# Mutations in a minibinder against a Lactiplantibacillus acetylesterase

The target was an acetylesterase from Lactiplantibacillus: MNTTAYVILPESKVGNDVPIQPANHRLPVMWLLHGLFDDESMFLRYTSIERYASDTGIAVVMPRAERSFYTDMAAGGRYWHFITEELPQRMRFFYPLSLAPSENFVAGASMGGYGAYKWAFTHPDRFAAVAALSGVMDVTEFGQENPNLVPDWSLIFNQSDLHQTPADLTYLATHLPVNQLQVLQTVGTEDFLYQMNQAIRPVLNTAFANRYTYFEGPGNHDFKFWDHQLPTIMNRFKTILTNKEGTK

The starting minibinder was: MAKIRHDGKDYLVKETVRIEPDRESPDPDALARVTDVIAYNEAGEVVQKARYFLNERRTHKLELIDLAD

Predicted starting complex, target first:
């Protein structure tokens, strides 16, 4: 797949001409997934993500996933395979990104919050933590209930009923193997997805217990709210890193 | 061409650097440094093909080029 990604390398010096670096100094990484109307540049353009990466020492990878809902589309690209298998492999060739699950994080907003949870719940052994910002928590009715947002729903998903499939976050969360995954959820109180985000909380609370953190604040479905929440999320990821240094 | 060791394997990496107009800048006089990368395994097969440009910040734009072409 020909595509584009943005990569933030904290601790990089200005003027590096060669992206490939020695493997003996690998960075913790957050895979940061964009929403439905967005692209790989949107967090760079509308948030201070470069500063948050610098402050925490966490590298950030922001791939392009179009309108895929991070799936292998019924009529389109294999974005699930690309994002979860090809992209990490190719990124680690070019950049000194850690392979250790304890140093890998995934986060996203809206459709990207769905993608982040789907990735982490499908592969909980690959990540220390996951965060969803205003995530699409329930895709089982989303296409029918939001025809103006996703007139292309049937091109994305190859099944009309997504209940109890790998696309269903509730199904994934209730069928996890033994894991150590920490789960963060945030949403704005004025967000049109607010009630959908409330509805999944009992499921996440049962599945993750003291590994589940929920927080909210005033805000809408936009980058203003997401920019406000990103420092809290990345500082929590940094705390997880420092608590695990003795067990490496 | 440089010899690079990655995950216990050796690769030959060719980088070609050039200066081009920055097509993503609103400034028509802005320039970008663009690097084309091709990596070969020990058998001489192409295993990585990419292009990146480096802005004056810590952010890399990376274009991944499909090897199946």
């Amino acid at each position: 797949m020909n595509t584009t990604a943005y990569v933030i390398l904290p601790e990089s010096k200005v003027g590096n001409d060669v992206p490939i670096q020695p493997a003996n100094h690998r960075l913790p990484v957050m895979w940061l997934l964009h929403g439905l109307f967005d692209d790989e540049s949107m967090f760079l353009r509308y948030t201070s993500i470069e500063r948050y990466a610098s402050d925490t020492g966490i590298a950030v990878v922001m791939p392009r996933a179009e309108r895929s809902f991070y799936t292998d589309m019924a009529a389109g690209g294999r974005y699930w395979h690309f994002i979860t298998e090809e992209l990490p492999q190719r990124m680690r060739f070019f950049y000194p990104l850690s392979l250790a699950p304890s140093e890998n994080f995934v986060a996203g907003a809206s459709m990207g919050g769905y993608g982040a949870y789907k990735w982490a719940f499908t592969h909980p052994d690959r990540f220390a933590a996951v965060a969803a910002l205003s995530g699409v928590m329930d895709v089982t009715e989303f296409g029918q209930e939001n025809p103006n947002l996703v007139p292309d729903w049937s091109l994305i998903f190859n099944q009309s009923d997504l209940h109890q499939t790998p696309a269903d976050l509730t199904y994934l969360a209730t069928h996890l193997p033994v894991n150590q995954l920490q789960v963060l959820q945030t949403v704005g109180t004025e967000d049109f997805l607010y009630q959908m985000n409330q509805a999944i909380r009992p499921v996440l609370n049962t599945a993750f217990a003291n590994r589940y953190t929920y927080f909210e604040g005033p805000g809408n479905h936009d980058f203003k709210f997401w920019d406000h929440q990103l420092p809290t999320i990345m500082n929590r990821f940094k705390t997880i890193l420092t608590n695990k240094e003795g067990t490496k | 061409m440089a010899k690079i060791r990655h995950d216990g394997k050796d690769y030959l990496v060719k980088e070609t650097v050039r200066i081009e107009p920055d097509r993503e800048s609103p400034d028509p006089d802005a320039l970008a440094r663009v690097t084309d990368v091709i990596a070969y395994n020990e058998a001489g097969e192409v295993v990585q093909k990419a292009r990146y440009f480096l802005n004056e910040r810590r952010t890399h734009k990376l274009e991944l080029i499909d090897l199946a072409d």

All structures and outcomes here were computed predictions, and no affinity was measured.

## A50R

We began on the binder's fourth strand, where A50 rested against target F94, and A50R put a long, charged side chain there. The variant underperformed the start by a wide margin in silico and was dropped. It could not be placed on the target with confidence. Most likely, arginine was too large and polar for a snug spot beside an aromatic ring.

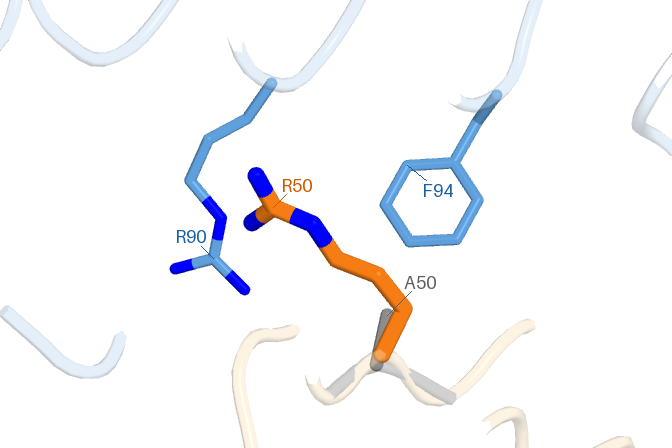
A50R laid onto the starting design's pose, with the old side chain gray, the new one orange, and target R90 and F94 blue. Here and below, any dashes link polar atoms that lie close in one sampled model; only those that persist from model to model count as bonds in the text.

## L62I

On the fifth strand, binder L62 paired its backbone with target A5 and touched target M91. L62I moved the side chain's branch closer to the backbone. This variant outperformed the start in silico and became the running best.

I62 kept both contacts and added packing against target A5, F94 and Y95. Binder L64 also reached target F94, while binder T59 lost target Y6. Beta-branched residues suit strands, so isoleucine may have supported the pairing while filling the hydrophobic patch better.

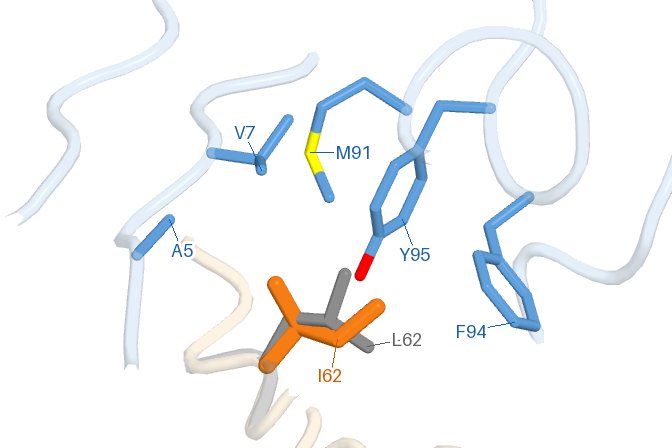
L62I among target A5, V7, M91, F94 and Y95.

## A2R

A2R changed an alanine on the binder's first strand that had no lasting contact with the target. In silico, the variant outperformed the running best, and the mutation was carried forward with L62I. R2 hydrogen-bonded to the backbone of target I20, suggesting that a long hydrogen-bond donor could engage a loop beyond alanine's reach.

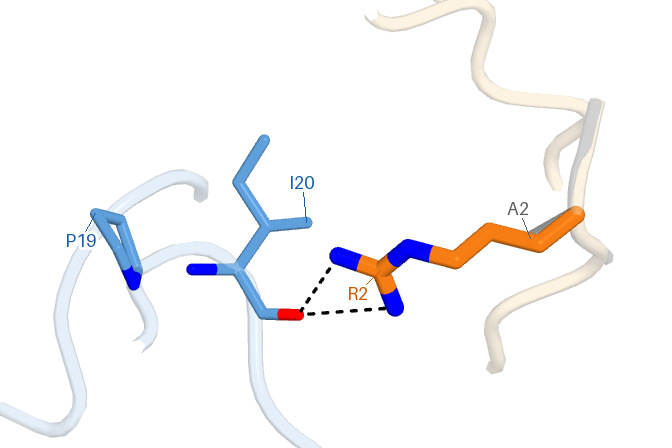
A2R beside target P19 and I20.

## A50L/Y52F

Two mutations came together on the fourth strand. A50L enlarged the residue against target F94, and Y52F removed the hydroxyl from a ring lying on target P19. The pair underperformed the running best in silico, and neither was kept.

L50 still touched target F94, while F52 now met target V18 and Y95. Binder T59 and H60 gained contacts, but binder I62 and L64 both lost target F94. Leucine may have crowded them away from that ring, although the two mutations' effects could not be separated.

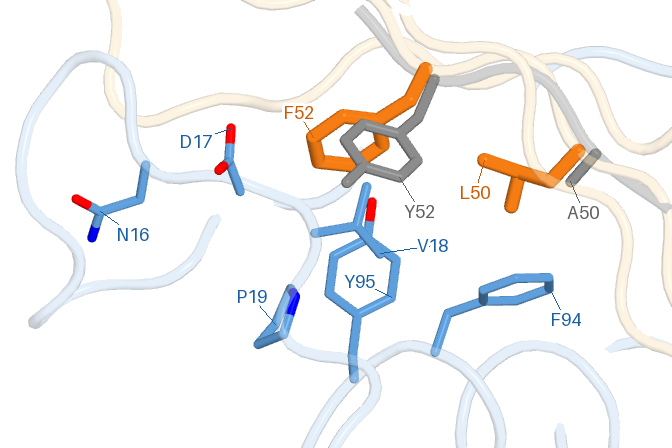
A50L/Y52F with target V18, P19, F94 and Y95 among the residues drawn.

## A50G

What about removing the methyl group that binder A50 placed against target F94? A50G underperformed the running best heavily in silico, so alanine stayed. The prediction gave no reliable complex to inspect. Glycine offers no side chain for packing and tends to destabilize strands, and either could have mattered. Together with the earlier variants, this suggested a position suited to a small side chain.

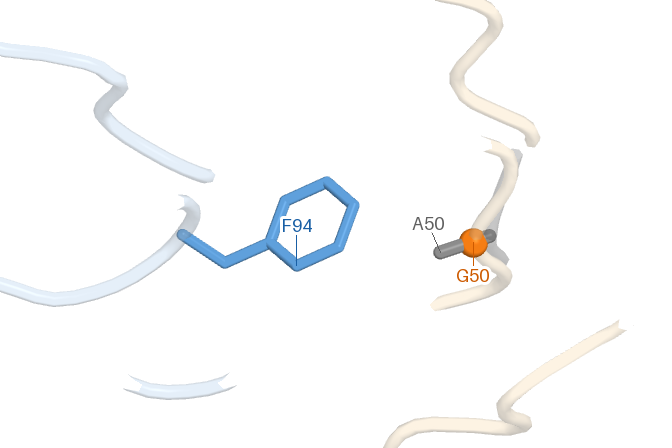
A50G next to target F94.

## R2F

Back on the first strand, R2F exchanged the arginine bonded to the backbone of target I20 for an aromatic residue. This variant underperformed the running best in silico, and R2 was retained. Like the original alanine, F2 made no persistent target contact. Arginine's advantage therefore seemed to come from its polar tip, since bulk alone did not reproduce it.

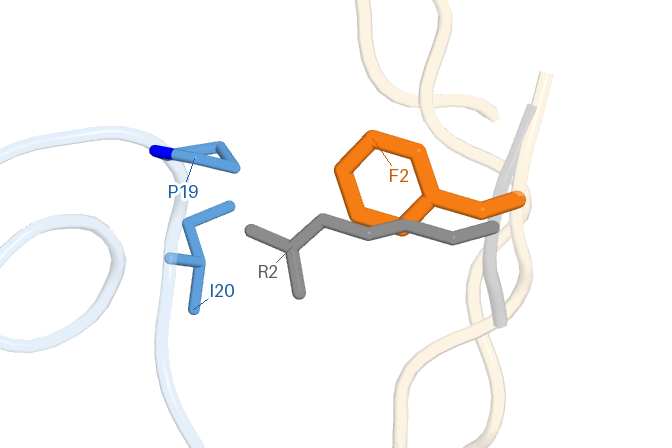
R2F near target P19 and I20.

## Y52I

Binder Y52 lay against target P19, and Y52I replaced its ring with a shorter, branched side chain. The variant outperformed the running best in silico and took its place. In this comparison, I52 only grazed target V18, F94 and Y95, so the contacts did not explain the gain. Isoleucine's preference for strands was one possible reason.

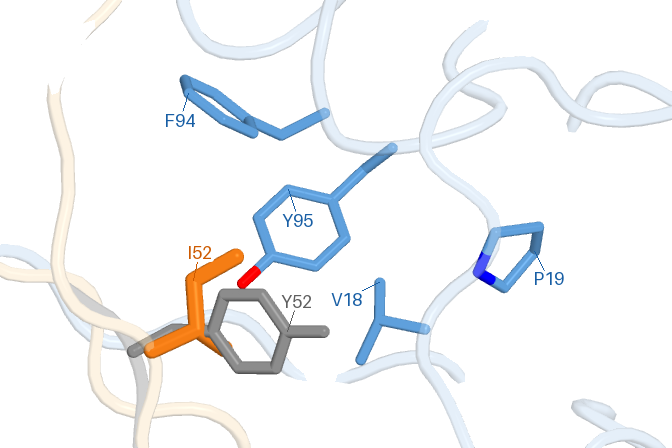
Y52I with target V18, P19, F94 and Y95.

## T59V/L67P

On the fifth strand, binder T59 touched target L44 and hydrogen-bonded to target E50, while L67, in the binder's tail, only brushed target R90. T59V swapped a hydroxyl for a methyl, and L67P restricted the backbone. Together they outperformed the running best in silico, and both were carried forward.

V59 gave up the hydrogen bond but packed against target L44 and E50, and P67 had no stable contact. Elsewhere, binder H6 reached target R92, binder D69 hydrogen-bonded to target N2, and binder D66 came near the like-charged target E86. Valine may have suited the leucine it faced, or proline may have steadied the tail, but neither could be credited alone.

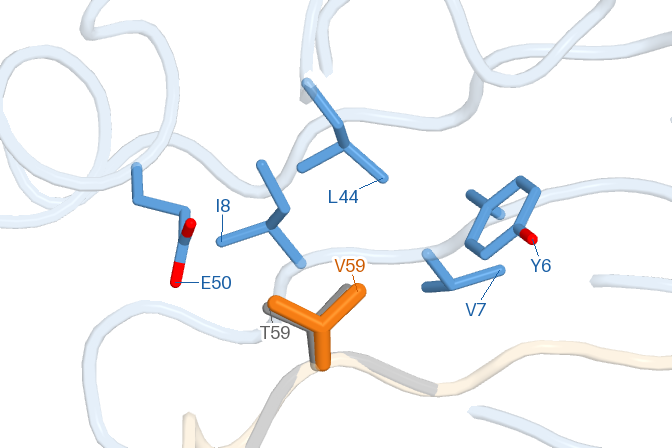
T59V with target Y6, V7, I8, L44 and E50.

## K49S/A50I

On the fourth strand, the backbone of binder K49 hydrogen-bonded to target R90, and its neighbor A50 touched target F94. K49S shortened the first side chain and A50I enlarged the second. In silico, this combination greatly underperformed the running best and was discarded.

Both positions kept their contacts, but others shifted. The hydrogen bond from binder R2 moved from target I20 to V18, and binder I4 and V13 met target P19. Packing was lost between binder H6 and target R92, and between binder R33 and target D17. Bulk at position 50 may have displaced the binder's sheet, though a contribution from K49S could not be excluded.

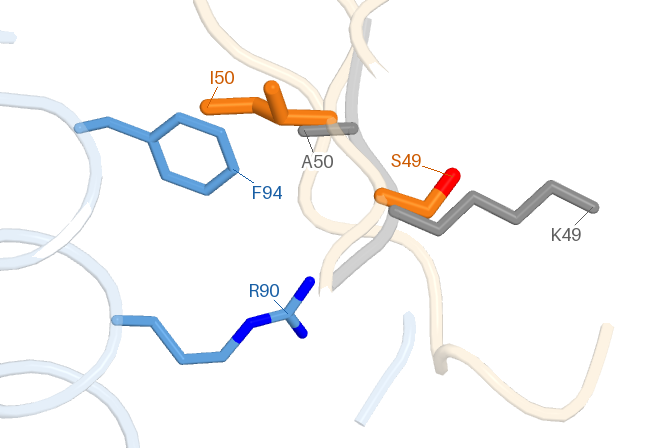
K49S/A50I beside target R90 and F94.

## K49R

K49R kept the positive charge at the binder position whose backbone bonded to target R90. The variant came out about level with the running best in silico, and lysine stayed. R49 made the same hydrogen bond, which probably had little reason to change because it came from the main chain.

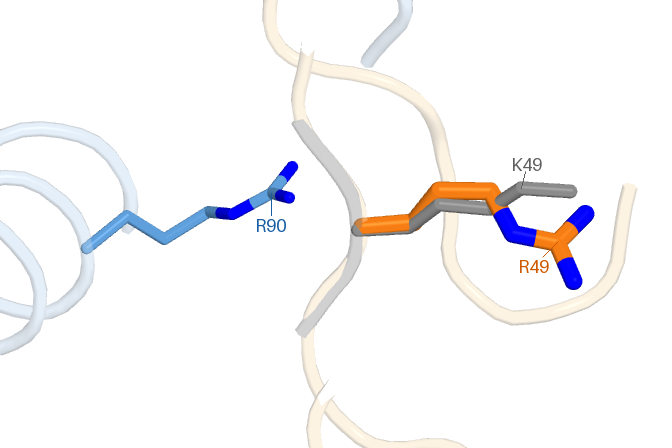
K49R next to target R90.

## K61R

K61R made the same exchange on the fifth strand, where binder K61 lay across target T4 and Y6. It neither outperformed nor underperformed the running best in silico and was not adopted. R61 covered the same residues, although binder H6 lost target R92. Either long side chain could apparently supply the packing along this target strand.

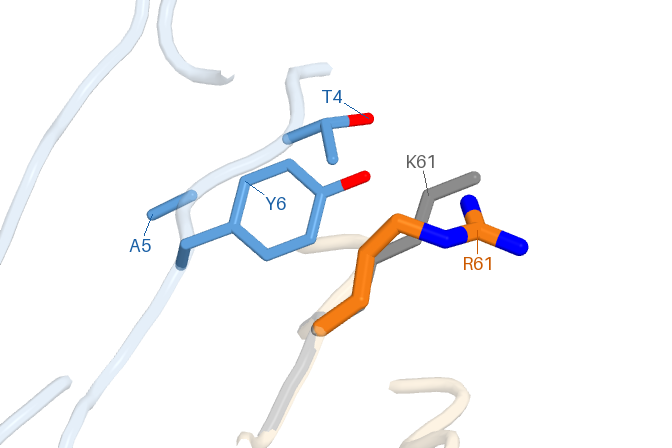
K61R alongside target T4, A5 and Y6.

## P67V

In the binder's tail, P67V replaced a proline that had no regular partner on the target. The variant roughly matched the running best in silico, so P67 remained. Valine found no partner either, and the hydrogen bond from binder D69 to target N2 disappeared. Proline itself thus seemed dispensable, hinting that T59V had mattered more in the earlier pair, although removing L67 could also have helped.

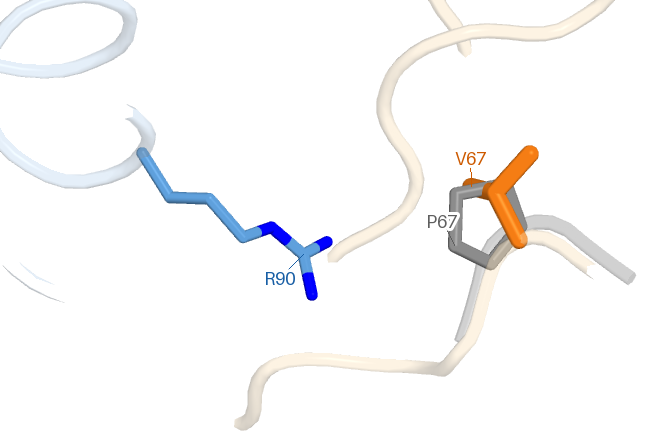
P67V with target R90.

## L54R

L54R introduced a charge on the fourth strand, where binder L54 made only glancing contact with target D17. In silico, the result was about even, and the running best stood.

R54 merely skimmed target N16 and formed no salt bridge with target D17. Binder R58 gained backbone pairing with target L9, while binder R2 lost its bond to target I20 and binder H60 its packing on target V7. Position 54 was probably peripheral, and the other changes may have offset one another.

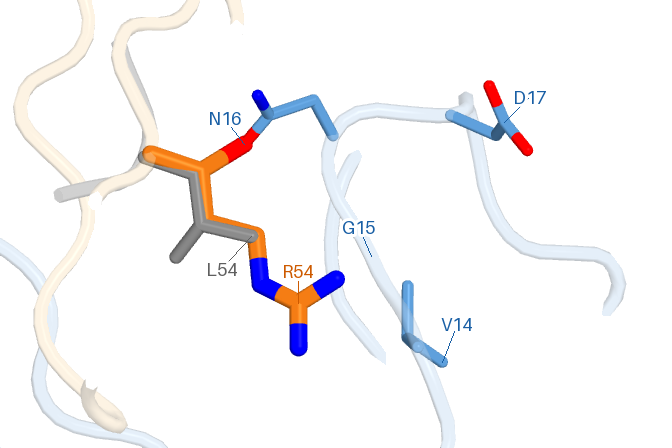
L54R by target V14, G15, N16 and D17.

## V13L

On the second strand, binder V13 touched target I20, and V13L added a carbon to that side chain. The variant performed on a par with the running best in silico and was set aside. L13 packed against target F93 instead, and binder D7 gained a salt bridge with target R26, while binder H6, R33 and H60 each lost some packing. This looked like a trade of comparable contacts.

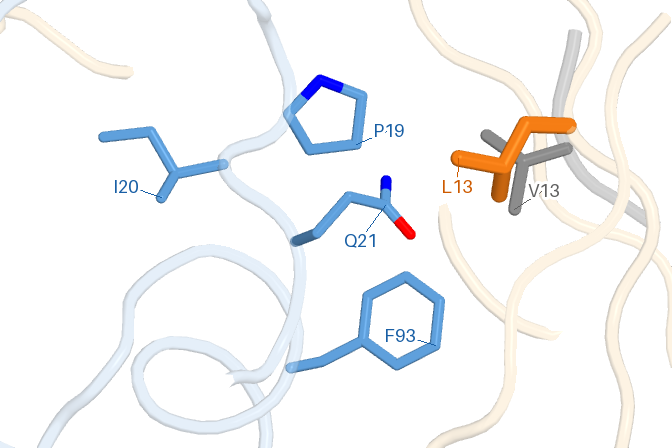
V13L with target P19, I20, Q21 and F93.

## Q48L

Binder Q48, on the fourth strand, hydrogen-bonded to target R90 while lying against target F93 and F94. Q48L made its side chain purely hydrophobic. The variant underperformed the running best in silico, so glutamine was kept.

L48 touched target R90 and F93, but had neither the hydrogen bond nor the contact with target F94. The neighboring backbone bond from binder K49 to target R90 also vanished, as did binder R2's bond to target I20 and binder R33's packing on target D17. The amide may have held the target's arginine in position, which leucine could not do.

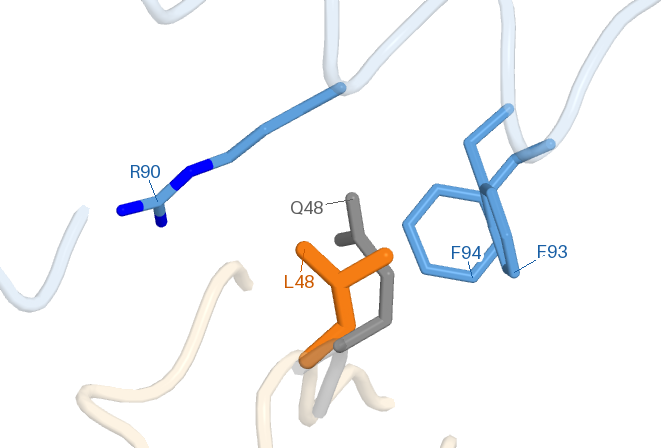
Q48L facing target R90, F93 and F94.

## D66I

In the tail, binder D66 packed against and hydrogen-bonded with target M1 and N2, but also sat near the negative charge of target E86. D66I replaced the acid with a hydrophobic side chain. In silico, it underperformed the running best and was not retained.

I66 kept only the packing on target M1. Binder D69 lost its bond to target N2, and binder H6 and R33 lost some packing. The hydrogen bonds at the target's N-terminus were probably worth more than any relief from charge repulsion.

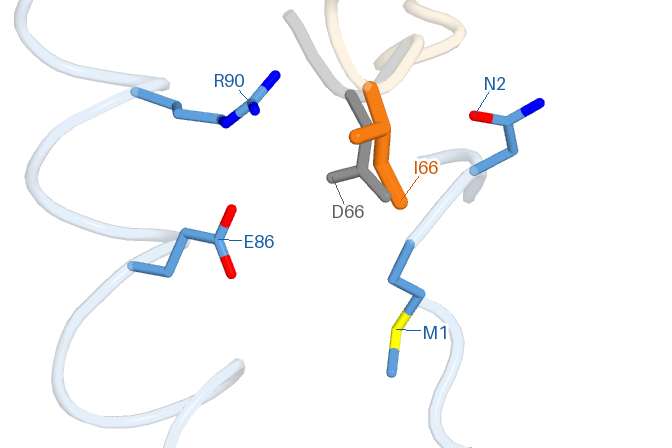
D66I with target M1, N2, E86 and R90.

## What the predictions favored

The overall best design carried A2R/Y52I/T59V/L62I/L67P. It far outperformed the start in silico, and its interface was predicted with confidence.

Its sequence was: MRKIRHDGKDYLVKETVRIEPDRESPDPDALARVTDVIAYNEAGEVVQKARIFLNERRVHKIELIDPAD

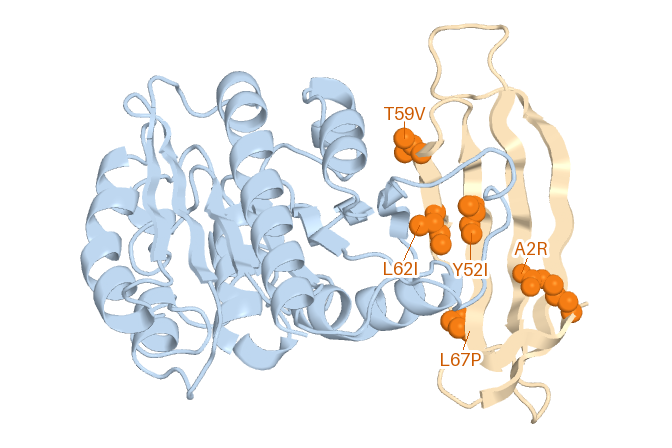
The whole final complex, with the target pale blue, the binder pale orange, and the side chains of A2R/Y52I/T59V/L62I/L67P as orange spheres.

So what did this target want from a binder? The predictions favored a strand running along the target's N-terminal strand, with binder H60, I62 and L64 pairing their backbones with target V7, A5 and T3. Beside it, binder I4, H6, Y11 and A39 covered target F93, while binder V37, A50, I62 and L64 surrounded target F94. Beta-branched hydrophobic residues fared well at binder position 62, at 52, which rested on target P19 in the final model, and possibly at 59.

Around that core, the predictions favored polar side chains on the binder: arginine at 2 for the backbone of target I20, glutamine at 48 for target R90, and aspartate at 66 for the target's N-terminus. The single mutations at binder positions 13, 49, 54, 61 and 67 made little difference.

The changes to avoid, by these predictions, were hydrophobic replacements at those three polar positions and departures from alanine at binder position 50, where glycine and every variant carrying a larger residue underperformed in silico.